# Shaping a nanobody against a Spiroplasma PPC domain

The starting design is a 116-residue nanobody facing a PPC domain-containing protein from an unclassified Spiroplasma. Every structure and binding change described here is a computed prediction, not an observation.

Target sequence: MELREKGLDLIVYLNTGEEISKIINKIVREYKIIDAKVTGYGWLSFLEYGVLIENDPIFSQKNHLIELVTVGSLIGLVEEHEMKLMVSAATKKGQHIGEFINGTVVNEFSLTISIIKNDI

Starting nanobody: EVKLVESGGGLVQPGGSLRLSCAASGSTFSALTVGWYRQTPGKQRDLVADITPLGTTNYGDSVKGRFTISRDNTKNTVYLQMNSLKPEDTAVYYCYGRRLAINEYWGQGTQVTVSS

Backbone model:
Amino acid sequence: MELREKGLDLIVYLNTGEEISKIINKIVREYKIIDAKVTGYGWLSFLEYGVLIENDPIFSQKNHLIELVTVGSLIGLVEEHEMKLMVSAATKKGQHIGEFINGTVVNEFSLTISIIKNDI
Amino acid sequence: EVKLVESGGGLVQPGGSLRLSCAASGSTFSALTVGWYRQTPGKQRDLVADITPLGTTNYGDSVKGRFTISRDNTKNTVYLQMNSLKPEDTAVYYCYGRRLAINEYWGQGTQVTVSS
Repeated sequence: MELREKGLDLIVYLNTGEEISKIINKIVREYKIIDAKVTGYGWLSFLEYGVLIENDPIFSQKNHLIELVTVGSLIGLVEEHEMKLMVSAATKKGQHIGEFINGTVVNEFSLTISIIKNDI
Repeated sequence: EVKLVESGGGLVQPGGSLRLSCAASGSTFSALTVGWYRQTPGKQRDLVADITPLGTTNYGDSVKGRFTISRDNTKNTVYLQMNSLKPEDTAVYYCYGRRLAINEYWGQGTQVTVSS
């Protein structure tokens, strides 16, 4: 991966074979990020995501895609060191939207991690 | 609060080597991008080298291939190995640390003089 520091932003370019959740968790750990906004877009060879199908009790169905995936939007937060992201993606079979769990990059993937300052 | 203290400066002959050290006090060293700038009289401070929390290094064009930056987070210390020193490397070298645009910290500087 390539990482650039710009103000409160970390601009991250991921390469083929890199895992998005591992990279985000590594950055959060090493930069000691507590709270941040996360956005991203790019292409994956693997996507794991969840869809909420019942709310009382809460039950989410986990889905896996092992194919070329175009991610139009990865968006969410890091809160208290924990990543909570939603993904909007497409394959040749249709659209896939849900809670992002993980993805393996193919071609390229761009992330922006924008640190939210914690005033004490 | 982070305090930065340089050591290792001095007088050296052309072609010689020096190793600068910068010790940091404070609990956030591992989350800083740390490194060195240098300044000659009448000029602005120029980036010599820095290293991010992930270990990504960046070098000024005039020192690439001759200088090597490294860090030891267990000792809260960043190092600059300077090889093949030239008279134009003569400057005050400042240790520098930042946490993105949130905070920046400067050492007091150490003189490096490369002369016959």

Residues are numbered sequentially along each chain, not by an antibody scheme.

All three binding loops reach the target. In CDR1, Ala31 rests against target Lys32, and Thr33 hydrogen-bonds to target Glu5. In CDR2, Pro53 and Leu54 lie on the target helix bearing Glu30 and Tyr31, with Leu54 also reaching Met1 and Lys26.

In CDR3, Arg98 forms a salt bridge with target Glu5, and Arg99 hydrogen-bonds to the backbone of target Tyr31 and Lys32. Leu100 nestles among target Glu5, Leu8, Leu10 and Ile115. Ala101 makes a backbone-to-backbone hydrogen bond with target Gly7, and Ile102 leans on target Leu8.

Each round mutates the parent, the best design so far, and is compared with it.

## Round 1

Problem: Does T28D compromise predicted binding relative to the parent?

Solution: No, it is a predicted improvement. Thr28 in CDR1 has no steady contact with the target, whereas Asp28 forms a salt bridge with target Lys32. A negative charge beside this lysine probably adds attraction without sacrificing anything. T28D is carried forward.

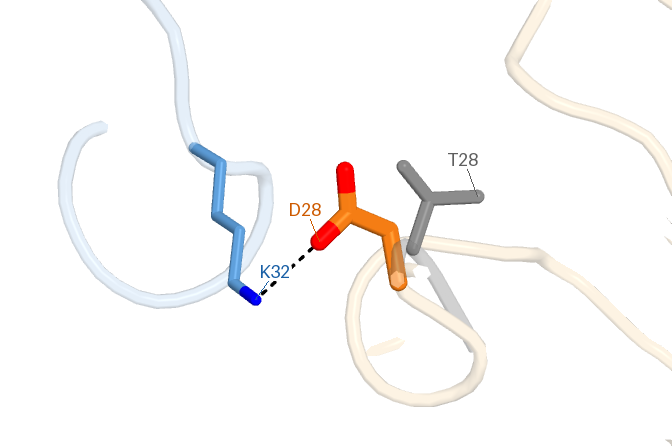
T28D beside target Lys32, with the old side chain gray, the new one orange and the target's residues blue. Here and below, any dashes link polar atoms that lie close in one sampled model; a bond that most other predictions lack is treated as absent in the text.

## Round 2

Problem: What is the computed verdict on L100Q: a help, a hindrance, or neither?

Solution: A large hindrance. Leu100 sits among target Glu5, Leu8, Leu10 and Ile115, and with glutamine the nanobody can no longer be placed reliably. That patch is mostly hydrocarbon, so a polar amide would likely give up water and find too few partners in return. Leu100 stays.

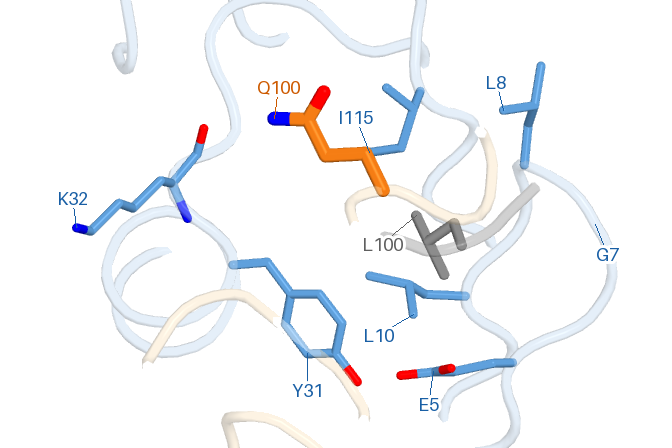
L100Q laid onto the parent's pose, among target Glu5, Leu8, Leu10 and Ile115.

## Round 3

Problem: Determine whether predicted binding rises after P53F/L54G/L100V.

Solution: No, it falls steeply, and the binding pose becomes uncertain. In the parent, Pro53 and Leu54 cover the target helix while Leu100 fills the patch around target Leu10. Phenylalanine adds bulk, glycine removes a side chain, and valine shortens the reach. Any of these could hurt, and this round cannot separate them. The parent stands.

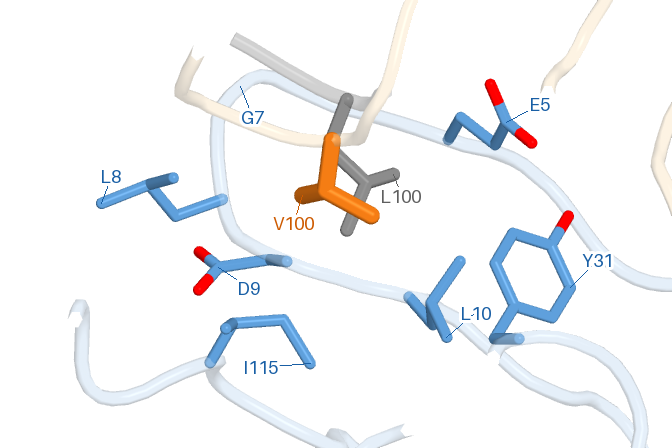
L100V laid onto the parent's pose, near target Glu5, Leu8, Leu10 and Ile115.

## Round 4

Problem: Is N103Y expected to weaken binding?

Solution: No, it roughly matches the parent in the prediction. Asn103 in CDR3 makes no lasting contact, while Tyr103 rests against Ile120, the target's last residue. A chain end is often mobile, which may explain why touching it earns little. The mutation is not adopted here.

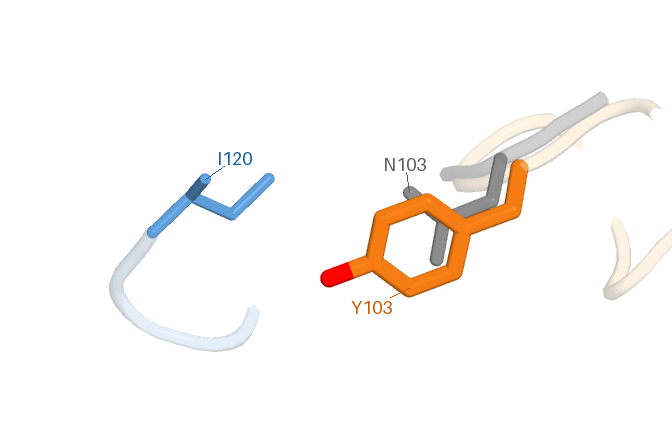
N103Y beside target Ile120.

## Round 5

Problem: Does A101T help predicted binding, hinder it, or do neither?

Solution: It hinders it greatly. Ala101 lies against target Gly7, and their backbones share a hydrogen bond. The threonine variant has no dependable pose. Backbones that close leave little room, so a branched side chain plausibly crowds the pairing or distorts the loop. Ala101 stays.

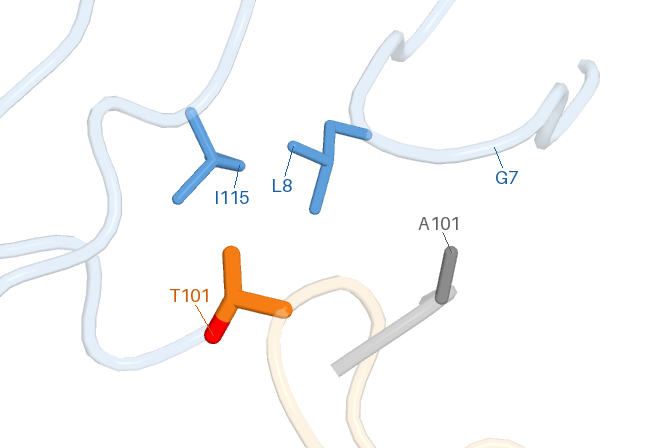
A101T laid onto the parent's pose, near target Gly7, Leu8 and Ile115.

## Round 6

Problem: Work out whether R99Y raises computed binding.

Solution: Yes, it rises. Arg99 hydrogen-bonds to the backbone of target Tyr31 and Lys32. Tyr99 keeps the bond to Tyr31 and lays its ring against target Tyr31, Asn118 and Ile120. The nanobody's Asp28 now touches Ile120 too. Tyrosine seems to suit this spot by offering both a hydrogen-bond donor and a broad packing surface. R99Y joins the parent.

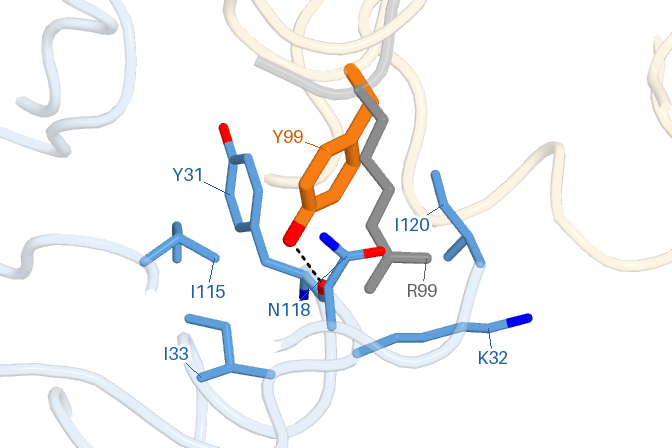
R99Y among target Tyr31, Lys32, Asn118 and Ile120.

## Round 7

Problem: Does P53F on its own compromise modelled binding?

Solution: Yes, severely. Pro53 sits against target Tyr31, and with phenylalanine the complex has no trustworthy arrangement. Proline is compact and restrains the backbone, so the large ring may crowd the helix, change the shape of CDR2, or both. This mutation alone could account for the loss in round 3, though that does not clear the other two. Pro53 stays.

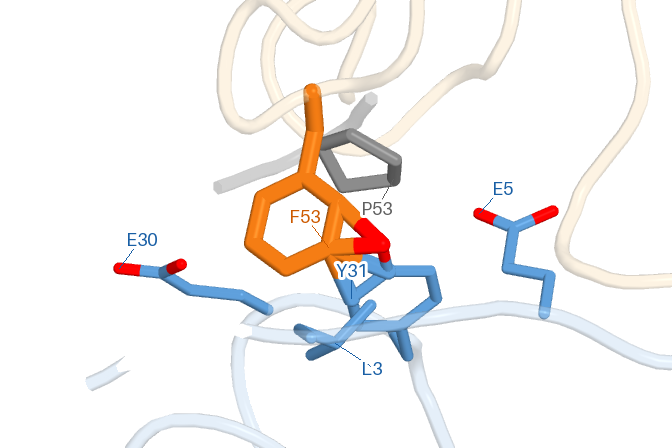
P53F near target Leu3, Glu5, Glu30 and Tyr31.

## Round 8

Problem: How does L54F fare in the prediction: help, hindrance, or neither?

Solution: It is a major hindrance. Leu54 touches target Met1, Lys26, Glu30 and Tyr31, and Phe54 keeps these while adding Leu3 and Ile27. In CDR1, however, Asp28 loses its salt bridge to target Lys32, and Ala31 loses contact with the same lysine. The larger ring may shift the whole nanobody, gaining local contact at another loop's expense. Leu54 stays.

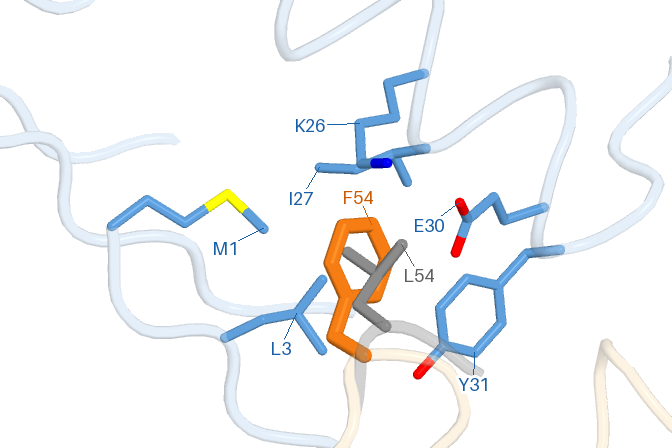
L54F among target Met1, Leu3, Lys26, Ile27, Glu30 and Tyr31.

## Round 9

Problem: Determine whether binding is predicted to rise after P53V.

Solution: No, it falls. Val53 keeps proline's contact with target Tyr31 and adds Glu30, and the nanobody's Leu100 also gains Tyr31. But Leu54 comes away from target Lys26 and Tyr31, and Leu100 from target Leu8. Since even a similarly sized replacement unsettles the interface, proline's shape and rigidity probably matter as well as its size. The parent is unchanged.

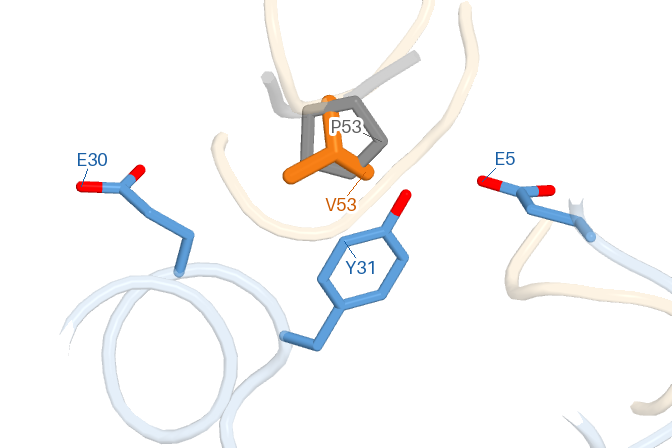
P53V near target Glu5, Glu30 and Tyr31.

## Round 10

Problem: Does D28F/P53W/L54M compromise computed binding relative to the parent?

Solution: Yes, by a wide margin, and no reliable pose emerges. Phe28 cannot form the salt bridge to target Lys32, Trp53 puts a very large ring where proline meets target Tyr31, and Met54 brings a more flexible chain to the helix. Earlier rounds make the first two suspect, but none is isolated here. All three are discarded.

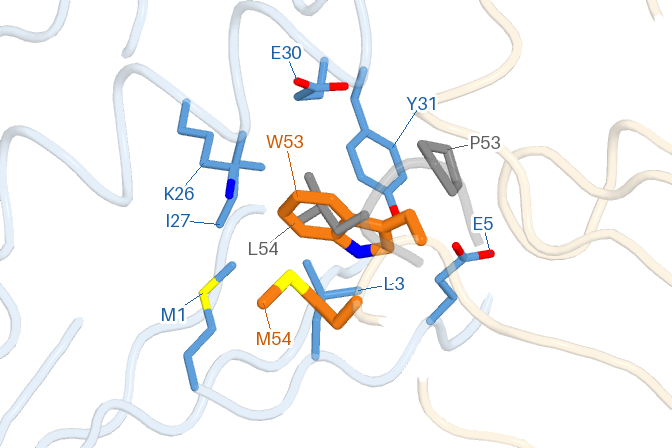
P53W/L54M near target Met1, Lys26, Glu30 and Tyr31.

## Round 11

Problem: What is the verdict on L32Y for predicted binding: a help, a hindrance, or neither?

Solution: Neither, really. Leu32 in CDR1 only grazes target Ile120, and Tyr32 settles against it more fully. As in round 4, added contact with this terminal residue appears to be worth little by itself. Leu32 stays.

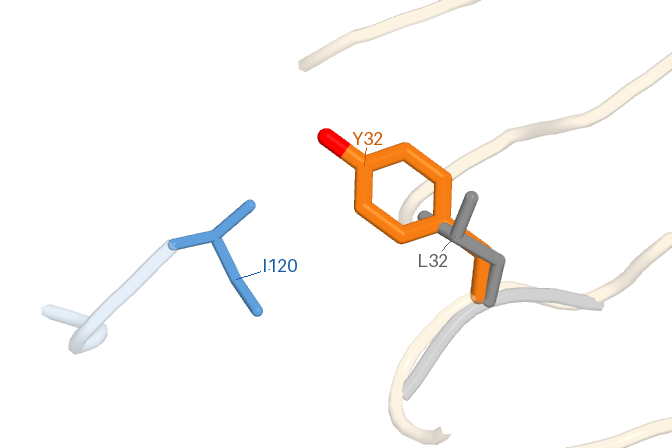
L32Y beside target Ile120.

## Round 12

Problem: Establish whether modelled binding rises after T56D/I102L/N103Y.

Solution: Yes, it rises. Thr56 in CDR2 brushes target Leu3, and Asp56 is just as lightly engaged with Met1, Glu2 and Leu3. Leu102 keeps isoleucine's contact with target Leu8, Tyr103 reaches target Ile120, and Tyr99 gains target Ile115.

CDR3 may be seated more snugly, but no single mutation can take the credit. N103Y made no clear difference alone on an earlier parent, and the other two are not tested separately. All three are carried forward.

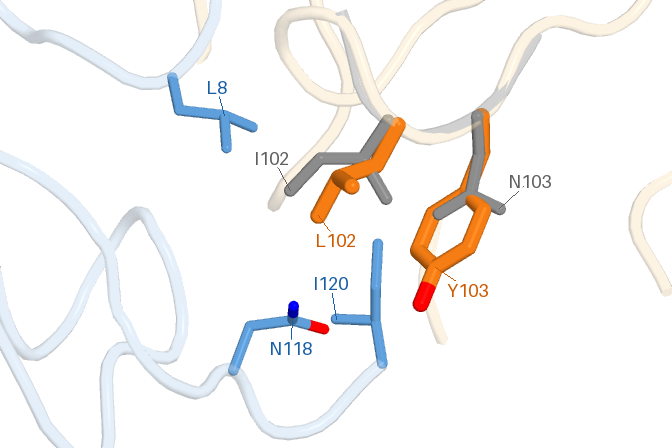
I102L/N103Y near target Leu8, Asn118 and Ile120.

## Round 13

Problem: Does L100I weaken predicted binding?

Solution: Yes, it does. Ile100 still meets target Glu5, Leu8 and Ile115 but misses Leu10. Elsewhere, Ser27 loses a backbone hydrogen bond to target Lys32, Asp28 leaves target Ile120, and Tyr99 leaves target Asn118. New contacts with target Glu30, Lys32 and Lys117 evidently do not compensate.

Isoleucine branches closer to the backbone than leucine does. Taken with round 2, this suggests the site needs leucine's shape as well as its hydrophobicity. Leu100 stays.

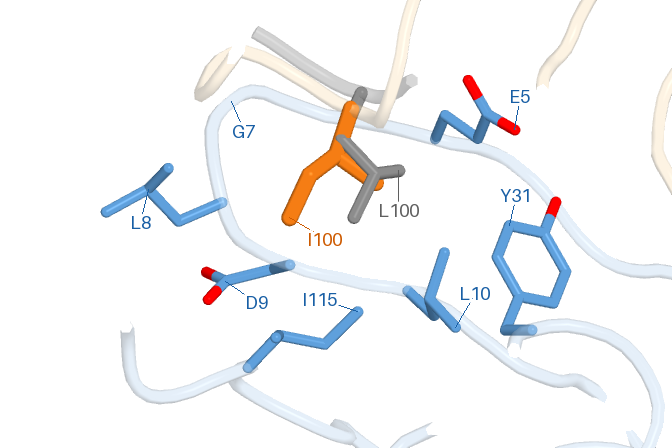
L100I among target Glu5, Leu8, Leu10 and Ile115.

## Round 14

Problem: Is R98Y expected to help binding, hinder it, or do neither?

Solution: It is expected to hinder it. The salt bridge from Arg98 to target Glu5 becomes a hydrogen bond from Tyr98, and neighboring Tyr99 loses target Ile115. A neutral hydroxyl is probably a poorer partner for the carboxylate than a positive charge. The swap favored at position 99 thus does not transfer next door, and Arg98 stays.

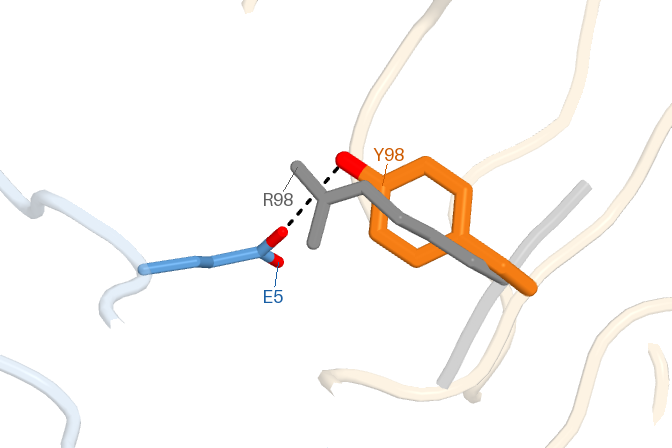
R98Y beside target Glu5.

## Round 15

Problem: Determine whether computed binding rises after S30Q.

Solution: No, it stays about flat. Ser30 in CDR1 skims target Glu30 and Lys32, while the longer Gln30 lies against Lys32. No hydrogen bond accompanies the contact, which may be why it adds little. Ser30 stays.

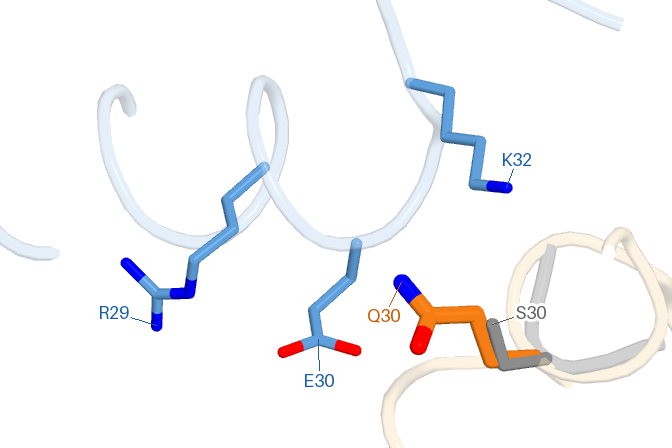
S30Q near target Arg29, Glu30 and Lys32.

## Round 16

Problem: Does P53T/L54P/L102N compromise predicted binding relative to the parent?

Solution: Yes, heavily, leaving the pose in doubt. Thr53 replaces the proline against target Tyr31, Pro54 removes the leucine spanning target Met1 and the helix, and Asn102 sets a polar group where leucine meets target Leu8. Each could disrupt nonpolar packing, but their shares are unknown. The parent is retained.

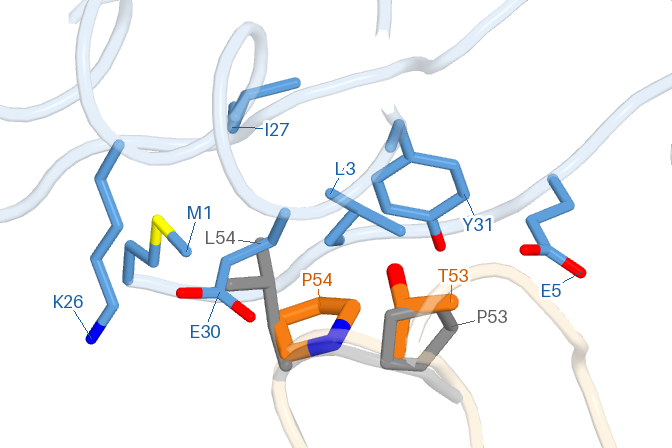
P53T/L54P laid onto the parent's pose, near target Met1, Lys26, Ile27, Glu30 and Tyr31.

## The resulting design

The best design comes from round 12 and carries T28D/T56D/R99Y/I102L/N103Y. It is predicted to bind far better than the start, and its interface is modelled with confidence.

Final nanobody: EVKLVESGGGLVQPGGSLRLSCAASGSDFSALTVGWYRQTPGKQRDLVADITPLGDTNYGDSVKGRFTISRDNTKNTVYLQMNSLKPEDTAVYYCYGRYLALYEYWGQGTQVTVSS

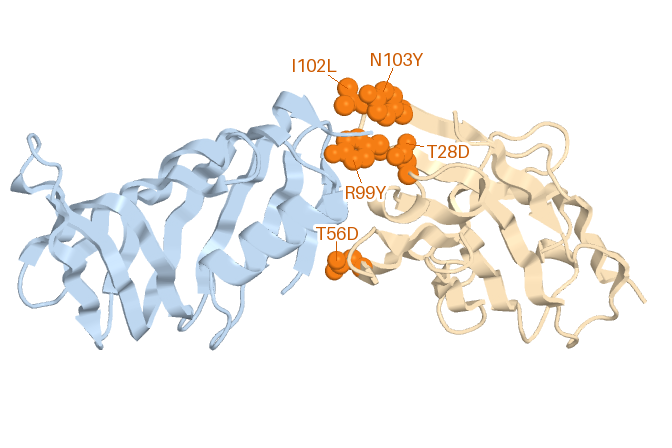
The whole final complex, with the target pale blue, the nanobody pale orange and side chains that differ from the start as orange spheres.

## What this target wants

In CDR3, the predictions favor a positive Arg98 opposite target Glu5, and Tyr99 to combine ring packing with a hydrogen bond to the backbone of target Tyr31. They favor leucine at 100 for the patch of target Leu8, Leu10 and Ile115, and a small alanine at 101 against target Gly7. Position 102 remains hydrophobic beside target Leu8.

In CDR2, they favor Pro53 and Leu54 on the target helix. In CDR1, they favor an acidic residue at 28 for target Lys32, with Thr33 still hydrogen-bonding to target Glu5. Asp56, Leu102 and Tyr103 are supported only as a set.

The predictions argue against large rings at 53 or 54, branching near the backbone at 53, 100 or 101, a polar side chain at 100, and losing the charge at 98. Extra contact alone, as at 30, 32 or 103, brings no clear predicted gain, and at 54 it comes with a large predicted loss as CDR1 gives up contacts.